Student: The target is a bacterial histidine triad nucleotide-binding protein: MDDCVFCKIIRNEIPSKKIYEDESAIVISDLNPQAPHHFLAIPRKHFAGIHEVPGEEETLFETLFRAISETVKREKLNEKGYRLVINYGEKAGQTVHHIHVHILSGREFHWPPG
The starting minibinder is: GKKLYRFISSENKVFKLDPDEKMEVGPPQYDEDEEDKKLTIYWFDFKREGNNLYLYVKVEYYEEIKQ

Predicted structure:
Amino acid sequence: MDDCVFCKIIRNEIPSKKIYEDESAIVISDLNPQAPHHFLAIPRKHFAGIHEVPGEEETLFETLFRAISETVKREKLNEKGYRLVINYGEKAGQTVHHIHVHILSGREFHWPPG
Amino acid sequence: GKKLYRFISSENKVFKLDPDEKMEVGPPQYDEDEEDKKLTIYWFDFKREGNNLYLYVKVEYYEEIKQ
């Protein structure tokens, strides 16, 4: 917890531009953007993967996707399309062990991913 | 067009992170507040020293110059 970079951002210990913020989640810009628009939607509660969230904490998913939806609307990402990515584990490219959803937009994305 | 900005101040902070985290940084991030006529620039850098991983953050504050 004390070493987690997203927890430090959430506690306002690390300065960051907040694209969206409410009591349950934040949205920030990725430090190394891979698309013209690249945001991270991050729940305030620290869990490493979606499969680790216990049932009594399941409102985390509702509030997280609400923050994503608001970001998409405010940034008008729906007009050109967007892709959401959640990574877990080293082979999936997870580098910070705190749930975060990549919001990618502004260029053509290929299929298959990865 | 282009807006002119005057540097006001900066702050520098260093944070120790979980050494198993692998992060990369890109260009600085710009936060332009058109209503308050302010610009904030965030600079990030990672540095490994022995078994430790550090994040260096610089935040620069600017205000728009009236012409």
């Amino acid at each position: 917890m004390d070493d987690c970079v997203f927890c430090k951002i959430i506690r306002n210990e690390i300065p960051s531009k907040k694209i969206y913020e409410d009591e349950s989640a934040i949205v920030i810009s990725d430090l190394n953007p891979q698309a013209p628009h690249h945001f991270l939607a991050i729940p305030r509660k620290h869990f490493a993967g979606i499969h680790e969230v216990p049932g009594e904490e399941e409102t985390l998913f509702e509030t997280l996707f609400r923050a994503i939806s608001e970001t998409v609307k405010r940034e008008k990402l729906n007009e050109k399309g967007y892709r959401l990515v959640i990574n877990y584990g080293e082979k999936a490219g997870q580098t910070v062990h705190h749930i975060h959803v990549h919001i990618l937009s502004g260029r053509e994305f290929h299929w298959p991913p990865g | 067009g282009k807006k002119l900005y005057r540097f006001i101040s900066s702050e520098n902070k260093v944070f120790k992170l979980d050494p198993d985290e692998k992060m990369e940084v890109g260009p600085p991030q710009y936060d332009e507040d058109e209503e308050d006529k302010k610009l904030t620039i965030y600079w990030f850098d990672f540095k490994r020293e022995g078994n430790n991983l550090y994040l260096y953050v610089k935040v620069e504050y600017y205000e728009e110059i009236k012409q």

Tutor: All structures and effects on binding here are computed, not measured, and reflect how a structure prediction model judges the interface.

Student: What happens when the binder's glutamine 29 changes to histidine?

Tutor: That is expected to reduce affinity. Gln29, on the second strand, hydrogen bonds to the backbone of target Asp30. The mutant has no reliably predicted placement, so its contacts cannot tell us why.

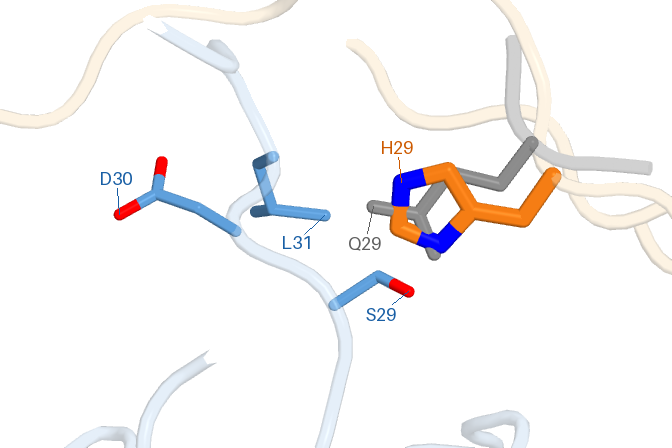
Glutamine 29 (gray) to histidine (orange), with target Ser29, Asp30 and Leu31 in blue. Dashes in these pictures mark polar contacts in a single prediction; the discussion ignores those that don't recur across predictions.

Student: And glutamate 24 to glutamine?

Tutor: Predicted affinity is about the same, so the starting design remains the current lead. Either loop residue touches and hydrogen bonds to target Asn32, suggesting that this contact needs no negative charge.

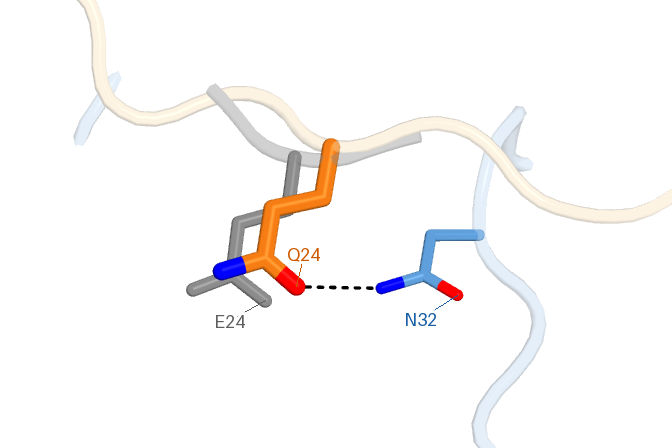
Glutamate 24 to glutamine, beside target Asn32.

Student: What about leucine 17 to arginine?

Tutor: A large drop in affinity is expected. Leu17, on the first strand, rests against target Val5, while the arginine mutant cannot be placed with confidence. A long, charged side chain probably suits this nonpolar contact poorly.

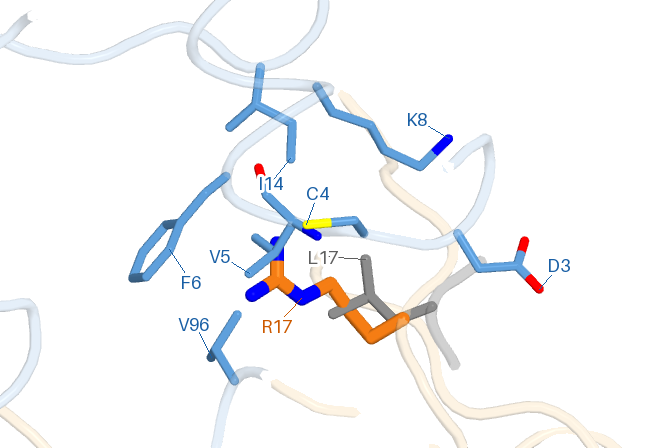
Leucine 17 to arginine, overlaid on the earlier design's pose near target Val5, Lys8 and Ile14.

Student: How does tyrosine 42 to glutamine fare?

Tutor: It is expected to reduce affinity sharply. From the third strand, Tyr42 lies across target Pro15, Ser16 and Lys17. The mutant's placement is uncertain, but glutamine plausibly lacks the broad surface to cover that stretch.

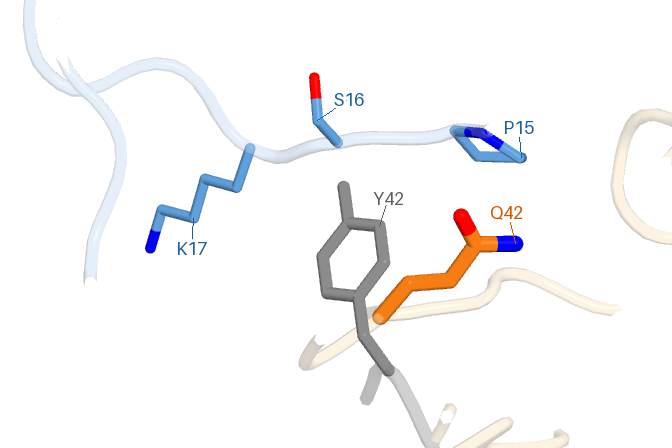
Tyrosine 42 to glutamine, with target Pro15, Ser16 and Lys17.

Student: And phenylalanine 44 to tyrosine?

Tutor: This change is expected to enhance affinity, and the mutant becomes the current lead. The ring, also on the third strand, still meets target Leu31, and there is a new hydrogen bond to the backbone of target Pro15. The added hydroxyl appears to supply a polar contact without sacrificing the nonpolar one.

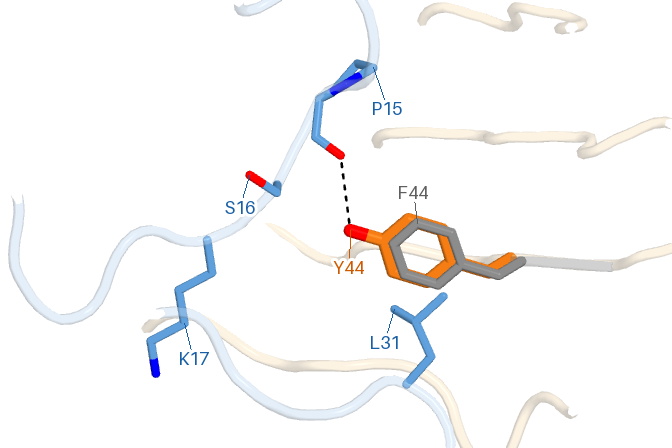
Phenylalanine 44 to tyrosine, near target Pro15 and Leu31.

Student: What does valine 25 to serine do?

Tutor: Predicted affinity rises, so Ser25 joins Tyr44 in the current lead. Valine only grazes target Leu31 and Asn32, whereas serine hydrogen bonds to Asn32 through its own backbone.

Elsewhere, binder Phe15 trades target Pro15 for Lys8, binder Asp18 gains a backbone hydrogen bond with target Asp3, and binder Lys22 forms a salt bridge with target Glu90. The binder's Glu24 side chain lets go of target Asn32. A smaller, unbranched residue may allow the whole loop to settle differently.

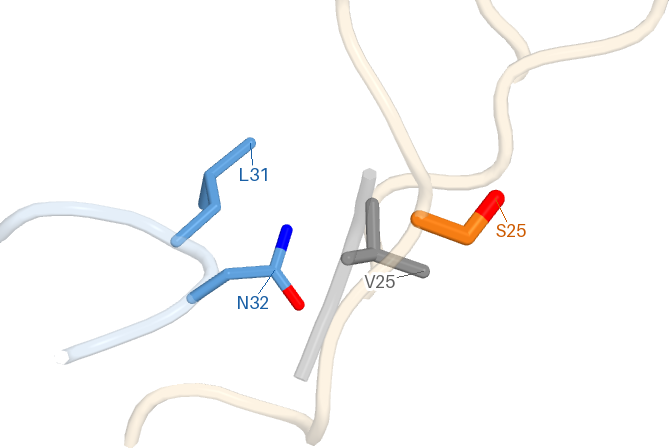
Valine 25 to serine, beside target Leu31 and Asn32.

Student: What about glycine 26 to asparagine?

Tutor: Affinity is expected to fall steeply. Gly26 hardly reaches target Leu31 and Asn32, while asparagine hydrogen bonds to both, and the backbone of binder Tyr30 gains a bond to target Lys17. However, binder Phe15, Asp18 and Glu21 lose their respective interactions with target Lys8, Asp3 and the Val5 backbone. Glycine may permit a loop shape that matters more than the added bonds.

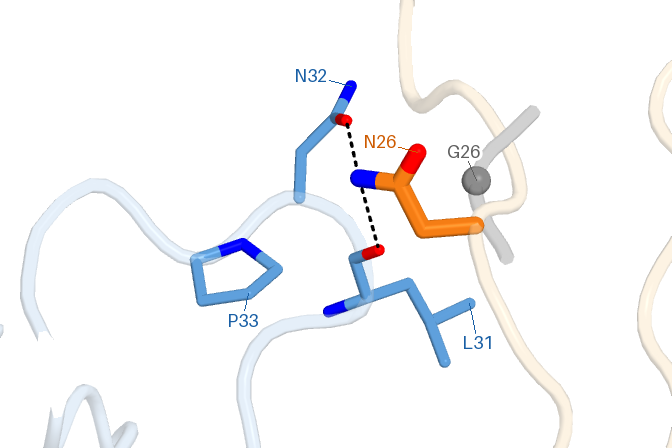
Glycine 26 to asparagine, with target Leu31, Asn32 and Pro33.

Student: And glutamine 29 to tyrosine?

Tutor: Little change in affinity is predicted, and Gln29 stays. In the current lead it touches target Leu31 and hydrogen bonds to the backbone of target Ser29 and Asp30. Tyrosine instead leans on target Lys17 and Ser29, and binder Lys22 loses its salt bridge. The new packing may offset the lost bonds, although histidine's earlier result suggests that not every ring can do so.

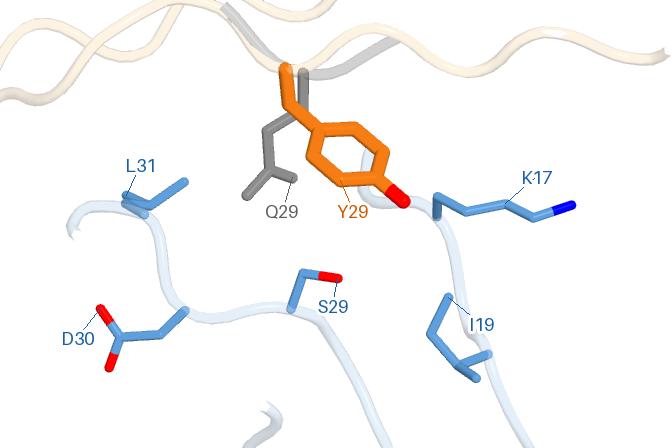
Glutamine 29 to tyrosine, near target Lys17, Ser29, Asp30 and Leu31.

Student: How does glutamate 21 to arginine turn out?

Tutor: It is expected to reduce affinity greatly. Glu21, in the loop, sits against target Val5 and Val96 and hydrogen bonds to the Val5 backbone. Arginine merely brushes Val96, and binder Phe15, Asp18 and Lys22 each lose a contact too. A carboxylate can accept a hydrogen bond from a backbone amide and arginine's side chain cannot, so the loop probably loses an anchor.

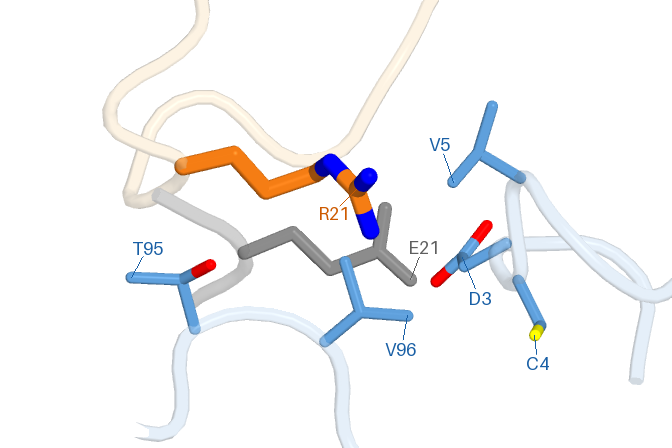
Glutamate 21 to arginine, with target Val5, Thr95 and Val96.

Student: What about methionine 23 to glutamine?

Tutor: Modelled affinity holds roughly steady, and Met23 is retained. Both side chains reach from the loop to target Val96, so a flexible chain of similar length seems sufficient.

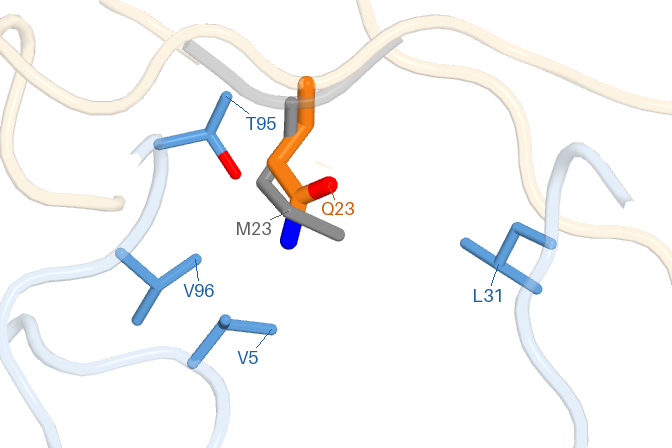
Methionine 23 to glutamine, near target Val5 and Val96.

Student: And glutamate 24 to histidine?

Tutor: This is expected to leave affinity much as it is, and the change is not kept. Glu24 now bonds to target Asn32 through its own backbone, while histidine only skims target Leu31 and Asn32. Together with the glutamine mutant, this suggests the side chain contributes little.

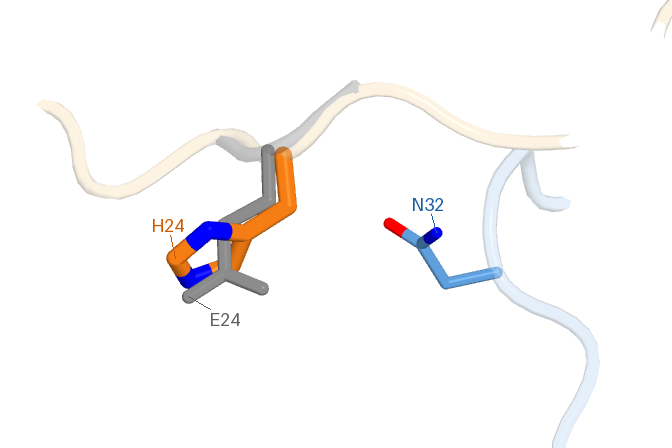
Glutamate 24 to histidine, beside target Asn32.

Student: What comes of leucine 17 to lysine?

Tutor: Much weaker binding is predicted. Leu17 contacts both Val5 and Lys8 on a target helix in the current lead, and the mutant has no dependable pose. A positive charge next to a valine and another lysine is a likely mismatch.

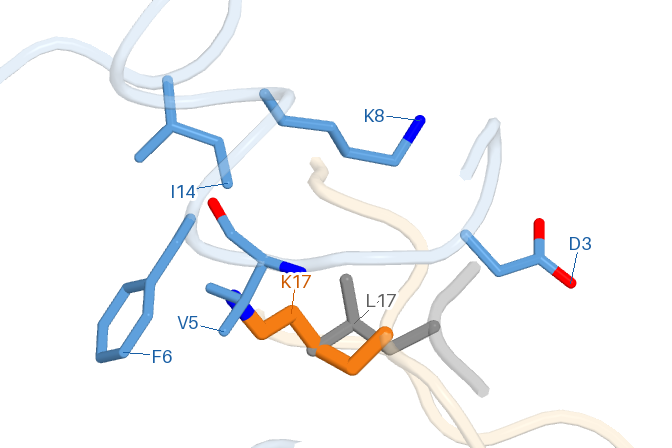
Leucine 17 to lysine, overlaid on the earlier design's pose near target Val5 and Lys8.

Student: How about methionine 23 to tyrosine?

Tutor: That is expected to reduce affinity. Tyrosine keeps the contact with target Val96 and adds Val5, but binder Glu21 loses its hydrogen bond to that same Val5. Binder Phe15 and Asp18 also lose their links to target Lys8 and Asp3. The bulky ring may push its neighbors out of position.

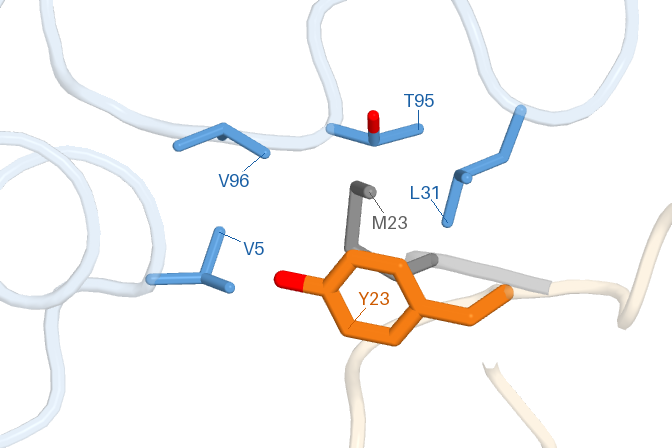
Methionine 23 to tyrosine, near target Val5 and Val96.

Student: And valine 59 to isoleucine?

Tutor: The prediction is for lower affinity. At this fourth-strand position, both residues press against target Pro15, so the contacts do not explain the difference. There may be little room for an extra carbon.

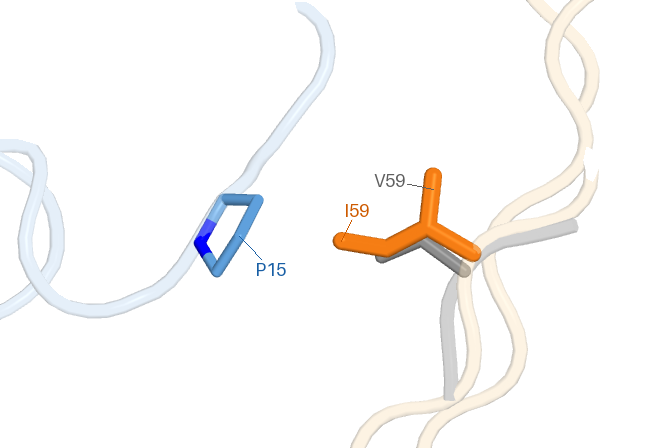
Valine 59 to isoleucine, beside target Pro15.

Student: What does leucine 17 to arginine do in the current lead?

Tutor: Again it is expected to reduce affinity severely. Leucine's contacts with target Val5 and Lys8 give way to an uncertain placement. Having Tyr44 and Ser25 apparently does not make a positive charge tolerable here.

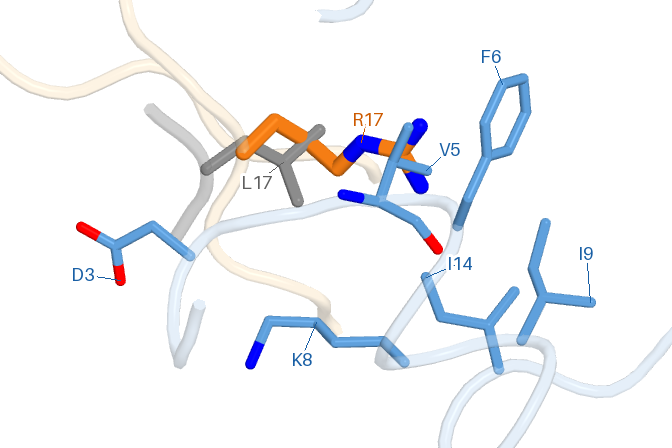
Leucine 17 to arginine, overlaid on the earlier design's pose near target Val5, Lys8 and Ile9.

Student: And tyrosine 42 to leucine?

Tutor: Predicted affinity drops a long way. Tyrosine spans target Pro15, Ser16 and Lys17, whereas the leucine mutant cannot be positioned reliably. Since neither polar glutamine nor nonpolar leucine substitutes, tyrosine's size and flat shape probably matter.

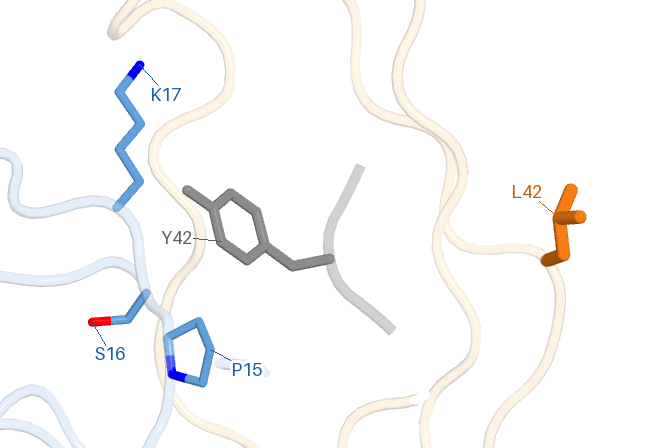
Tyrosine 42 to leucine, overlaid on the earlier design's pose with target Pro15, Ser16 and Lys17.

Student: What about valine 59 to tyrosine?

Tutor: A marked loss of affinity is expected. Tyrosine still touches target Pro15, but binder Lys13 no longer does. Crowding would fit both mutants at this position, with the larger side chain costing more.

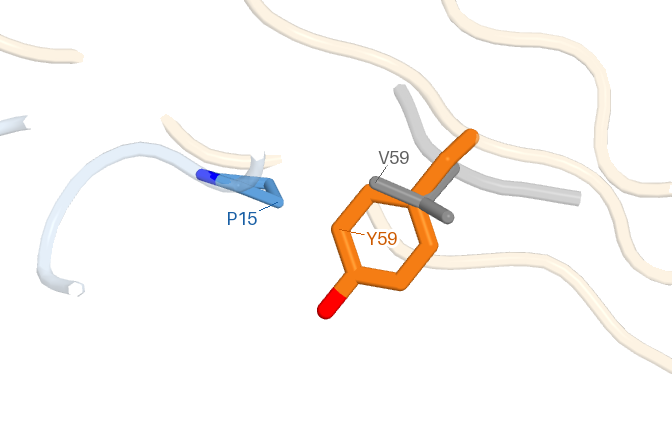
Valine 59 to tyrosine, beside target Pro15.

Student: How does aspartate 18 to proline fare?

Tutor: It is expected to enhance affinity and is carried forward. Asp18, just past the first strand, shares a backbone hydrogen bond with target Asp3. Proline gives that up and nestles against target Asp2, Asp3 and Cys4. Binder Lys16 also gains contact with target Asp2, and binder Glu21 with target Cys4. Proline may stiffen the loop, and removing a negative charge beside two aspartates may ease repulsion, but this mutant cannot separate those effects.

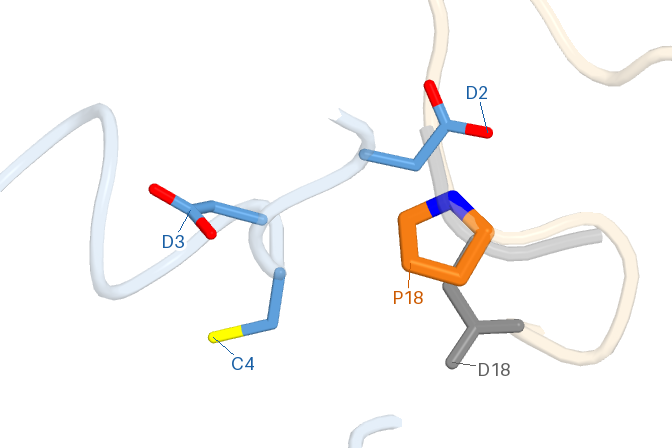
Aspartate 18 to proline, with target Asp2, Asp3 and Cys4.

Student: Which design is best overall?

Tutor: The one combining phenylalanine 44 to tyrosine, valine 25 to serine and aspartate 18 to proline. Its interface is modelled with confidence, and it is predicted to bind far better than the start. Its sequence is: GKKLYRFISSENKVFKLPPDEKMESGPPQYDEDEEDKKLTIYWYDFKREGNNLYLYVKVEYYEEIKQ

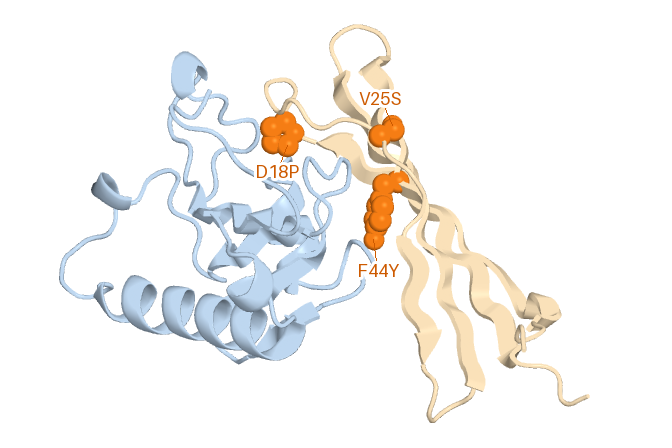
The final complex, with the target pale blue, the binder pale orange and the changed side chains Pro18, Ser25 and Tyr44 as orange spheres.

Student: So what does this target want from a binder?

Tutor: On the binder's strands, the predictions favor nonpolar Leu17 against target Val5 and Lys8, aromatic Tyr42 across target Pro15 to Lys17, and compact Val59 at target Pro15. They also favor Tyr44, which both touches target Leu31 and bonds to the target's backbone. In the binder's loop, they favor rigid Pro18 beside the target's acidic N-terminus, a hydrogen bond acceptor like Glu21 at target Val5, and small Ser25 and Gly26 near target Asn32.

Binder position 24 appears tolerant, while 23 accepts glutamine and 29 accepts tyrosine but not histidine. The predictions argue against positive charge at 17 or 21, losing the ring at 42, and extra bulk at 23, 26 or 59. Even a side chain that adds contacts of its own can lower predicted affinity when its neighbors lose theirs.